Editing a nanobody against a PqqD family protein

The starting design was a nanobody that lay against its target using both its framework and its CDR2 and CDR3 loops. The target was a PqqD family protein from Terasakiella pusilla, or possibly one domain of it. All structures and binding outcomes described here came from computation, and none was measured in an experiment.

Target sequence: MSIQESSVILRSDHVLSTEIDDEVVLMHTKNGQYYGLDAISGYIWQKLEAPILVSDLFSQLIQEYQEEEERIRLDSLRLLDKMLTSKLIEIKD

Starting nanobody sequence: QVQLQESGGGLVQAGGSLRLSCAASGSISSSHTLTWYRQAPGKQREWVATMIRGEALYYASSVEGRFTLSRDNAKNTVYLQMNSLKPEDTAVYYCNLLFYPKNYWGQGTQVTVSS

The predicted pose of the binder on its target:
């Protein structure tokens, strides 16, 4: 299963988040793993406070960052795939 | 520029019902995503329910089966019907409207559920 721009995604119910020194740190309650998020991943995580359509997320990232749209889209898909693989996020039908 | 106004909050006993409204000053359409959040004193803001692009409905597990989203296009209003209310539902409820590229927030409406 892979994330598409038509996907709706949300945070897993099994992930706790906190901020340490203005950085987002996640803990998966089922496996006990910790994940530190860089600035871009932290921004994405903040936007997942509620379910979001991936294409809408990309539109917000493109507006927020002064990077090329294709680079933002590709890098964001890679980050989302890592989050999905780590079970930090889920795809809704 | 869109303005949002929540209403319908109040004091209700456990087991009771309330209907919250989020009225927009402009048209709400299939391009809009509307989310209800809530925040109790001393707690972080919590997602409650989302209507994606005017159609797909999602609910937090803590409210699923008890809360229902709906909308009235003629009134540019989205409703949150809250049934079987519990003291744990006590919070200020906020609506947020995502209309690319902007997010709009209402001022919030207080819901208090007494035991």
């Amino acid at each position: 299963m892979s994330i598409q721009e038509s996907s709706v995604i949300l945070r897993s119910d099994h992930v706790l988040s906190t901020e340490i020194d203005d950085e987002v740190v996640l803990m998966h309650t089922k496996n006990g793993q910790y994940y530190g998020l860089d600035a871009i991943s932290g921004y994405i995580w903040q936007k997942l406070e509620a379910p979001i359509l991936v294409s809408d997320l990309f539109s917000q990232l493109i507006q927020e960052y002064q990077e090329e749209e294709e680079r933002i889209r590709l890098d964001s898909l890679r980050l989302l795939d890592k989050m999905l693989t780590s079970k930090l996020i889920e795809i809704k039908d | 520029q869109v303005q949002l106004q929540e209403s319908g909050g109040g004091l209700v006993q456990a087991g009771g019902s309330l209907r919250l409204s989020c009225a927009a000053s402009g048209s709400i359409s299939s391009s809009h995503t509307l989310t209800w959040y809530r925040q109790a004193p001393g707690k972080q803001r919590e997602w409650v329910a989302t209507m994606i692009r005017g159609e797909a409905l999602y609910y937090a597990s803590s409210v699923e089966g008890r809360f229902t989203l709906s909308r009235d296009n003629a009134k540019n209003t989205v409703y949150l019907q809250m049934n079987s209310l519990k003291p744990e539902d006590t919070a200020v409820y906020y609506c947020n409207l995502l209309f690319y590229p902007k997010n709009y927030w209402g001022q919030g409406t207080q819901v208090t559920v007494s035991s």

Residues are numbered sequentially along each chain, with no antibody numbering scheme, and edits always refer to the nanobody. In the framework, Y37 rested on target E49 and A50, R45 formed a salt bridge with target E49, and W47 covered target L10, A50 and P51. In CDR2, I52 met the target's own I52, R53 lay along target L53 and paired with target D56, and Y58 lay across target V8, P51 and K92. CDR3 reached a target helix, with Y100 against its S59 and P101 against its Q63. Each step was compared with the working design, meaning the best one so far.

The first step combined Y100W and N103L in CDR3, and the variant was predicted to bind worse. The larger tryptophan reached target Q63 as well as S59, but the nanobody's P101 lost its own contact with that glutamine. Leucine gave up the light touch that N103 had made on target K47 and Q60, polar residues that offer little to a hydrocarbon side chain. Either edit could have been responsible, and neither was kept.

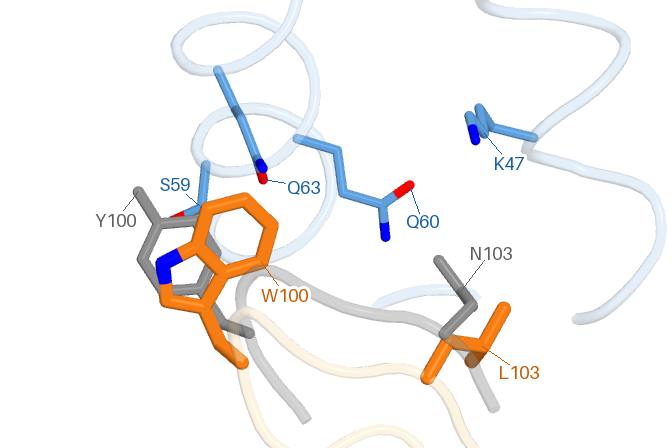
Y100W and N103L near target K47, S59, Q60 and Q63, with old side chains in gray, new ones in orange and target residues in blue. Here and below, any dashes link polar atoms that lie close in one sampled model; a bond that most other predictions lack is treated as absent in the text.

With T50I and Y58D, both in CDR2, computed binding went down sharply. The variant had no reliable docked position, so its contacts could not be read. T50 had only brushed target A50 and P51, whereas Y58 had spread its ring over target V8, P51 and K92. A short, charged aspartate would cover that largely nonpolar surface poorly, though the isoleucine may also have contributed.

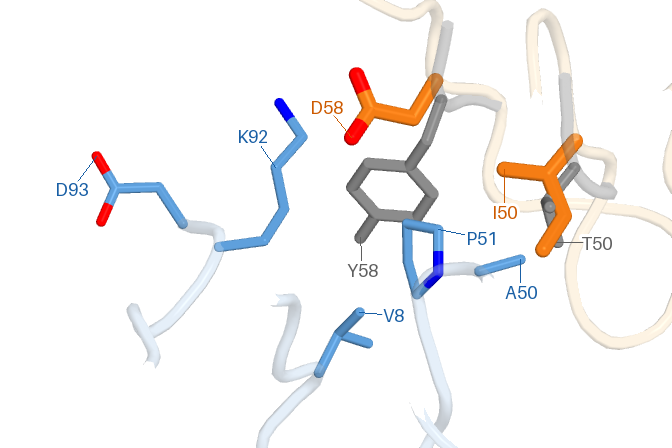
Y58D and T50I with target V8, A50, P51, K92 and D93.

The CDR2 pair R53S and Y58P was expected to give a much weaker binder. The complex could not be modelled with confidence. Serine has neither the length nor the charge to replace the arginine's salt bridge with target D56, and proline removes the aromatic ring while constraining the backbone. The step thus disturbed both ends of the CDR2 contact at once.

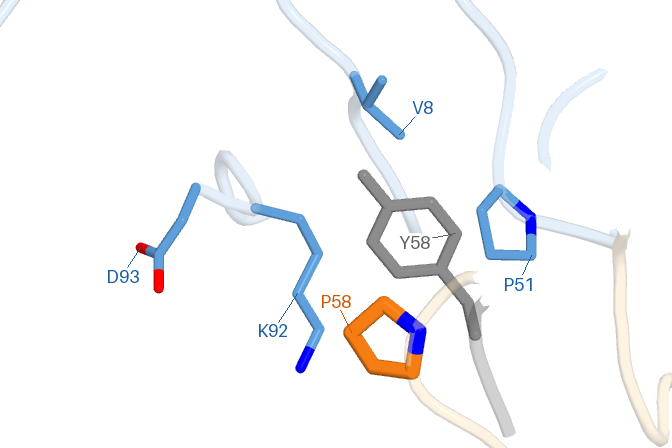
Y58P, laid onto the earlier design's pose, with target V8, P51, K92 and D93.

Next came T50W in CDR2 and N103W in CDR3, which together were predicted to be very harmful. Both original residues had only grazed the target, T50 at target A50 and P51, and N103 at target K47 and Q60. With the tryptophans, no convincing complex emerged. Crowding is a plausible reason, since a light contact does not imply room for a large ring.

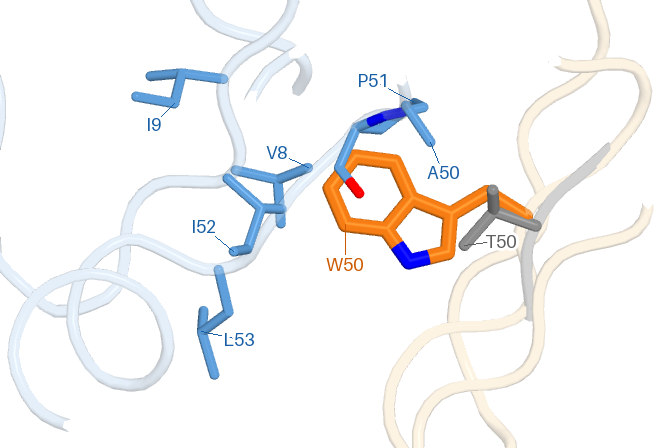
T50W, laid onto the earlier design's pose, near target V8, A50, P51 and I52.

T33S in CDR1 with R53Y in CDR2 was predicted to bind worse. Serine skimmed target D56 just as threonine had. Tyrosine still lay against target L53, but offered D56 a neutral hydrogen bond in place of a salt bridge. The lost charge pairing was the likelier cost, and a new contact between the nanobody's I52 and target V8 did not make up the difference.

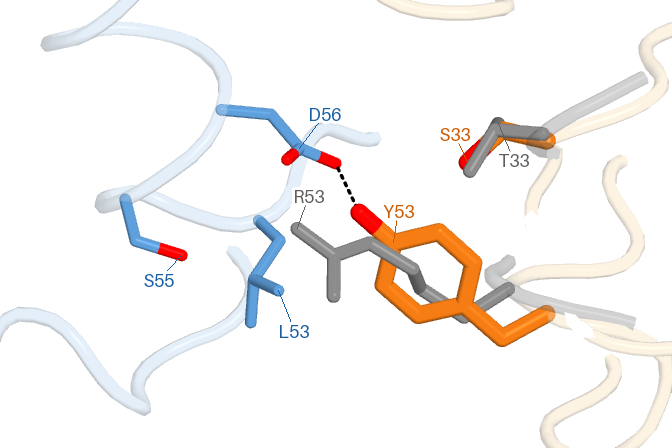
R53Y and T33S with target L53, S55 and D56.

The single CDR3 edit F99K left computed binding about the same. Neither phenylalanine nor lysine made lasting contact with the target, which may explain why so large a chemical change was tolerated. The neighbouring L98 gained contact with target Q60, but the starting sequence remained the working design.

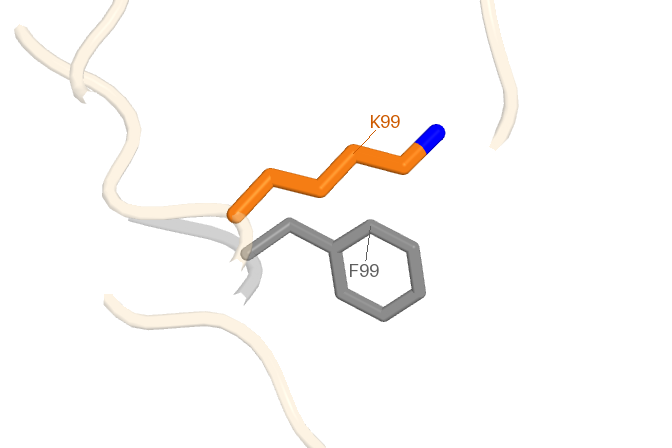
F99K, with no target residue close enough to be drawn.

H32D in CDR1 with N103D in CDR3 was expected to make a stronger binder. Position 32 stayed clear of the target, and D103 touched target K47 and Q60 only lightly, as the asparagine had, so the contacts did not explain the gain. A negative charge near the target's lysine could be favorable even at some distance, but neither edit was tried alone. Both were carried into the working design.

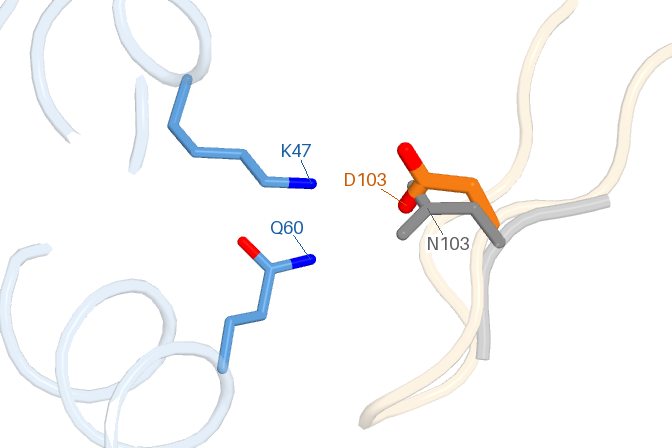
N103D beside target K47 and Q60.

S30D, in CDR1, was predicted to be harmless but brought no gain. Position 30 had no lasting contact with the target as either serine or aspartate. Added negative charge was therefore not useful everywhere on the nanobody, and the edit was left out.

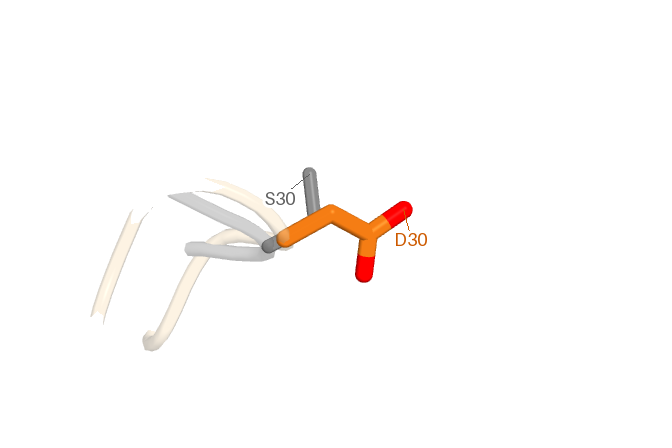
S30D, with no target residue near enough to be shown.

After L98I and Y100F in CDR3, computed binding fell a long way. L98 had been nestled against target D56 and Q60, while isoleucine only grazed target I52 and Q60. Phenylalanine lost the contact that tyrosine had made with target S59. Isoleucine branches closer to the backbone than leucine and may have fitted the helix less well, although the two edits were not separated.

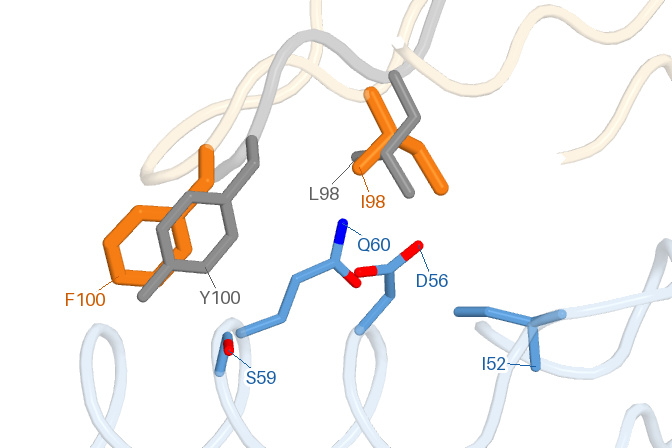
L98I and Y100F with target I52, D56, S59 and Q60.

The variant with I52L and R53M in CDR2 was predicted to bind far worse. It had no dependable placement on the target. The nanobody's I52 had been fitted against target V8, P51 and I52, and leucine presents the same atoms in a different shape. Methionine resembles the nonpolar stem of arginine but cannot pair with the charge of target D56. Both edits kept hydrophobic bulk, which apparently was not enough.

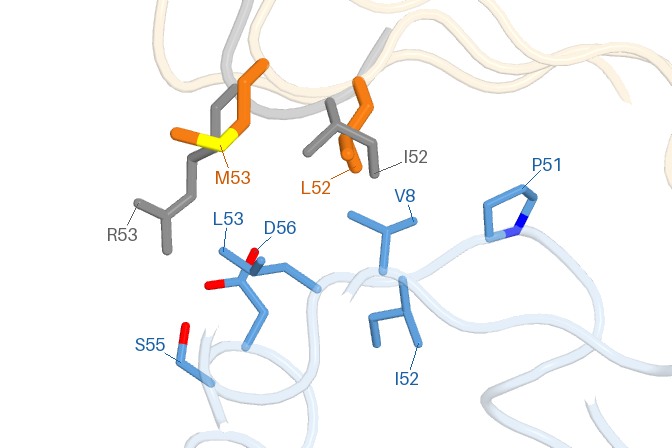
I52L and R53M with target V8, P51, I52, L53 and D56.

Y100G, alone in CDR3, was predicted to be helpful. Tyrosine had rested on target S59, and glycine made no lasting contact at all, so the benefit did not come from a new interaction at this position. Removing the ring or freeing the backbone may have let the rest of the loop settle against the helix. That would fit the earlier tryptophan and phenylalanine variants, which both kept a bulky ring here. The edit joined H32D and N103D in the working design.

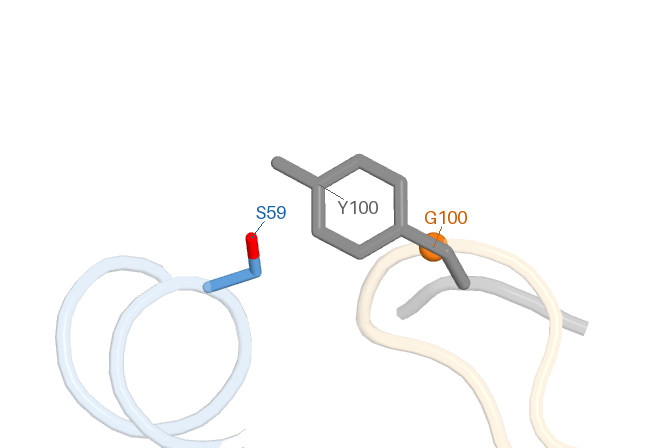
Y100G beside target S59.

T33L in CDR1 with P101S in CDR3 was expected to give a far weaker binder. No trustworthy binding arrangement was found. P101 had been pressed against target S59 and Q63, and serine lacks both its ring and its hold on the backbone. Leucine also added bulk where T33 had just reached target D56, so either edit could have upset the fit.

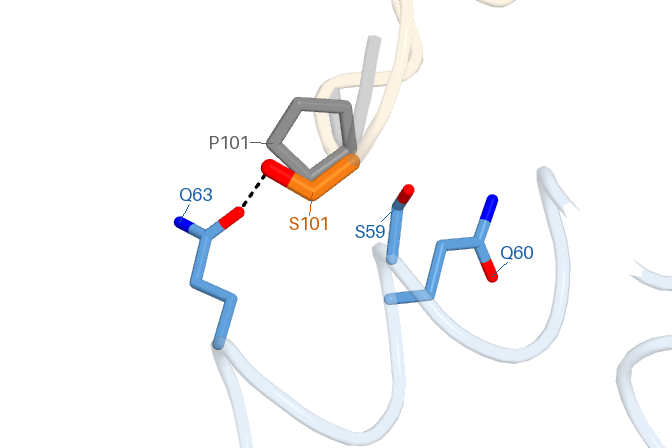
P101S with target S59, Q60 and Q63.

With K102Q in CDR3, computed binding was essentially unchanged. The lysine had only brushed target Q63, while glutamine formed a hydrogen bond with it, and the nanobody's P101 gained contact with target Q60. A hydrogen bond at an exposed edge competes with water, which may be why it added little. The working design kept its lysine.

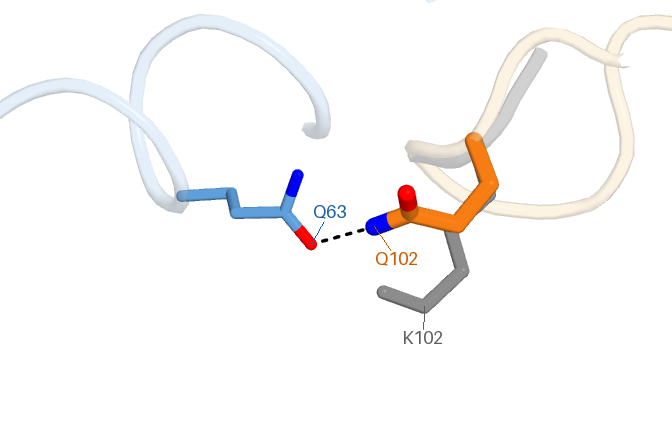
K102Q beside target Q63.

I52V and Y58D, in CDR2, were predicted to be strongly harmful. The smaller valine kept only a faint contact with target V8, losing target P51 and I52. Aspartate formed a salt bridge with target K92, but gave up the tyrosine's coverage of target V8, P51 and D93. The nanobody shifted, parting its W47 from target L10 and breaking the salt bridge between its R53 and target D56. A new charge pair seemed a poor trade for so much close packing.

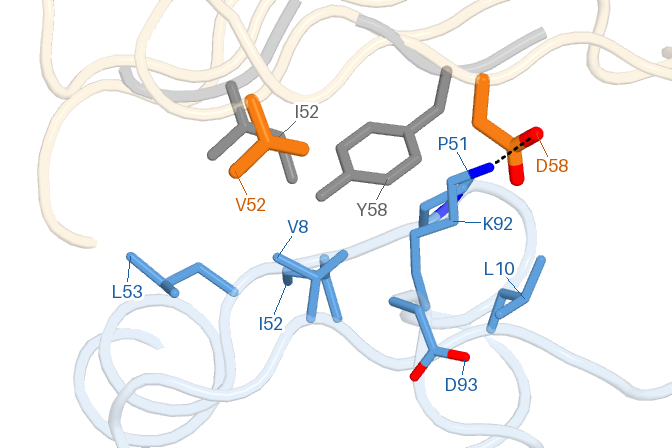
Y58D and I52V with target V8, L10, P51, I52, K92 and D93.

R53K in CDR2 with K102V in CDR3 was predicted to bind about as well as the working design. Lysine preserved both roles of the arginine, lying along target L53 and pairing with target D56. Valine touched target Q63 as lightly as lysine had, and the nanobody's P101 picked up target Q60. The result suggested that position 53 called for a long, positive side chain rather than arginine specifically. Neither edit was adopted.

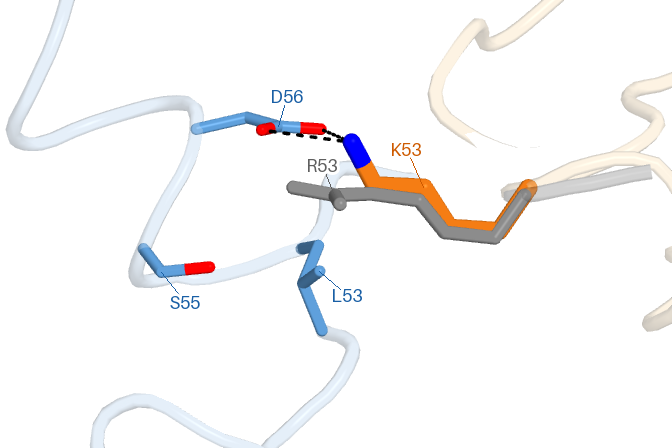
R53K with target L53, S55 and D56.

Computed binding dropped steeply with I52A and Y58N in CDR2. The variant could not be placed on the target with any certainty. The original isoleucine and tyrosine had jointly covered target V8 and P51, and shrinking both probably left that patch without a matching surface.

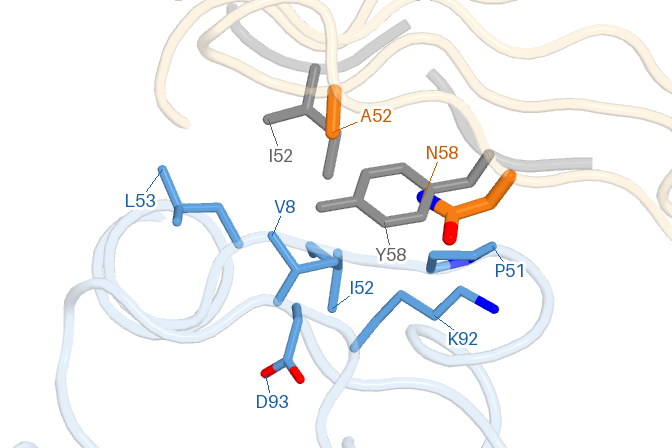
Y58N and I52A with target V8, P51, I52, K92 and D93.

Y58F in CDR2 with P101R in CDR3 was expected to produce a much weaker binder. Phenylalanine stayed on target V8, P51 and K92 but, without the hydroxyl, no longer reached target D93. Arginine still met target S59 and Q63, while the nanobody's L98 lost target I52. These modest contact changes did not fully explain so large a drop. Losing the proline's stiffness may have mattered as well.

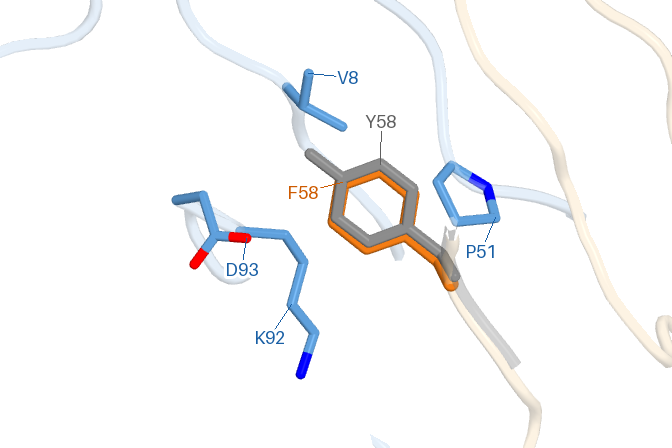
Y58F, from the variant with P101R, beside target V8, P51, K92 and D93.

Pairing Y58F with P101L was also predicted to bind much worse. Phenylalanine again lost target D93, and leucine kept target S59 but not Q63. Elsewhere in CDR3, L98 came away from target I52 and Q60, and D103 lost a hydrogen bond to target Q60. This loosening suggested that proline had helped position its neighbours. Because both this step and the previous one included Y58F, however, a cost from the missing hydroxyl could not be excluded.

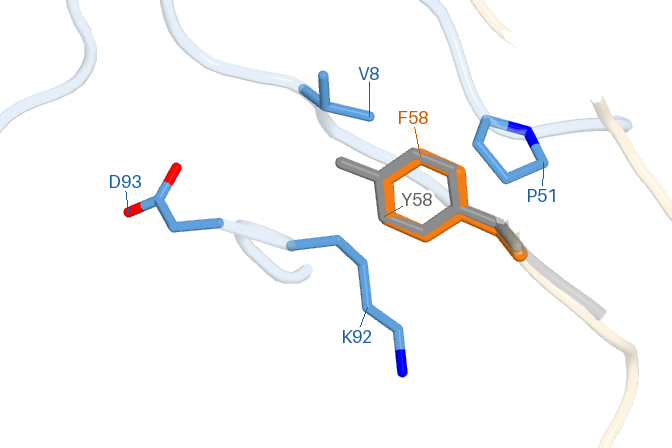
Y58F, from the variant with P101L, beside target V8, P51, K92 and D93.

With L34A in CDR1 and F99K in CDR3, computed binding went up. Neither position made lasting contact with the target before or after. The nanobody's P101 gained target Q60 and its I52 lost target P51, which hinted at a small rearrangement without explaining the gain. F99K alone had made little difference, but that was before the other CDR3 edits, so the credit could not be assigned to L34A. Both edits entered the working design.

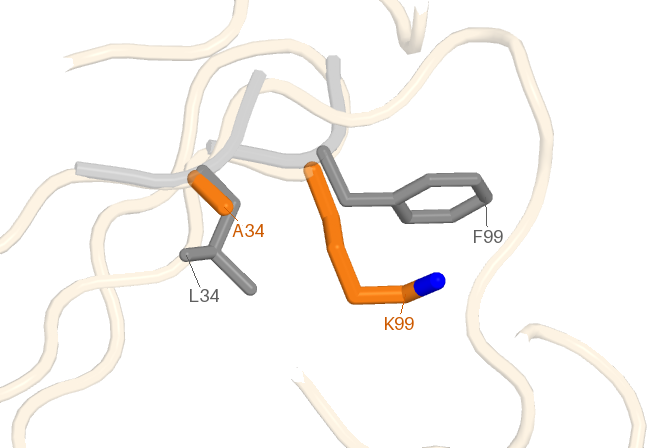
L34A and F99K, with no target residue close enough to be drawn.

That variant was the best overall. It carried H32D, L34A, F99K, Y100G and N103D, and was predicted to bind far better than the starting design.

Final nanobody sequence: QVQLQESGGGLVQAGGSLRLSCAASGSISSSDTATWYRQAPGKQREWVATMIRGEALYYASSVEGRFTLSRDNAKNTVYLQMNSLKPEDTAVYYCNLLKGPKDYWGQGTQVTVSS

Its interface was modelled with confidence. The framework and CDR2 side chains were the original ones, while CDR3 engaged the target helices more fully. L98 lay against target I52, D56 and Q60. P101 rested on target S59, Q60 and Q63 and made a backbone hydrogen bond to that Q60. D103 formed a salt bridge with target K47 and a hydrogen bond with target Q60.

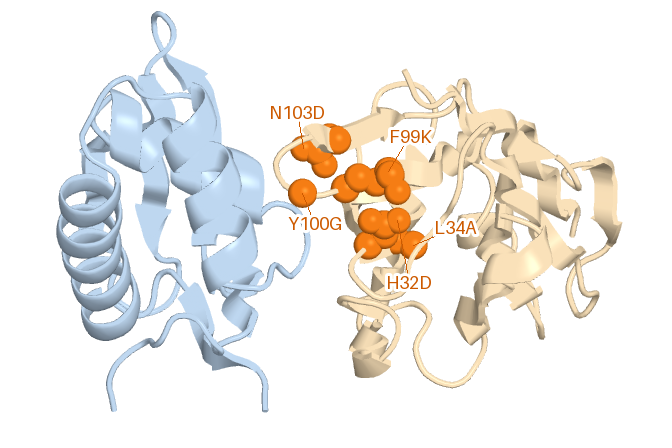
The whole final complex, with the target in pale blue, the nanobody in pale orange and the side chains that differ from the start as orange spheres.

For this target, the predictions favored covering the nonpolar patch around its V8, P51 and I52 with the nanobody's I52 and Y58, and meeting its L53 and D56 with a long, positive side chain at position 53, either arginine or lysine. Framework Y37, R45 and W47 held the neighbouring surface around target E49, A50 and L10, although they were never varied. In CDR3, the favored arrangement was leucine at 98, glycine at 100 and proline at 101 along the helix bearing target Q60, with aspartate at 103 facing target K47. Nanobody positions 30, 99 and 102 tolerated the changes tried.

The predictions argued against shrinking or reshaping the nanobody's 52 and 58, removing the charge at 53, replacing L98 or P101, keeping a large ring at 100, and putting bulky nonpolar side chains at 33, 50 or 103. Most of these warnings came from paired edits, so they are less certain for any single position. Overall, the modelled interface did best when the CDR2 contacts were preserved and CDR3 could lie closely against the target.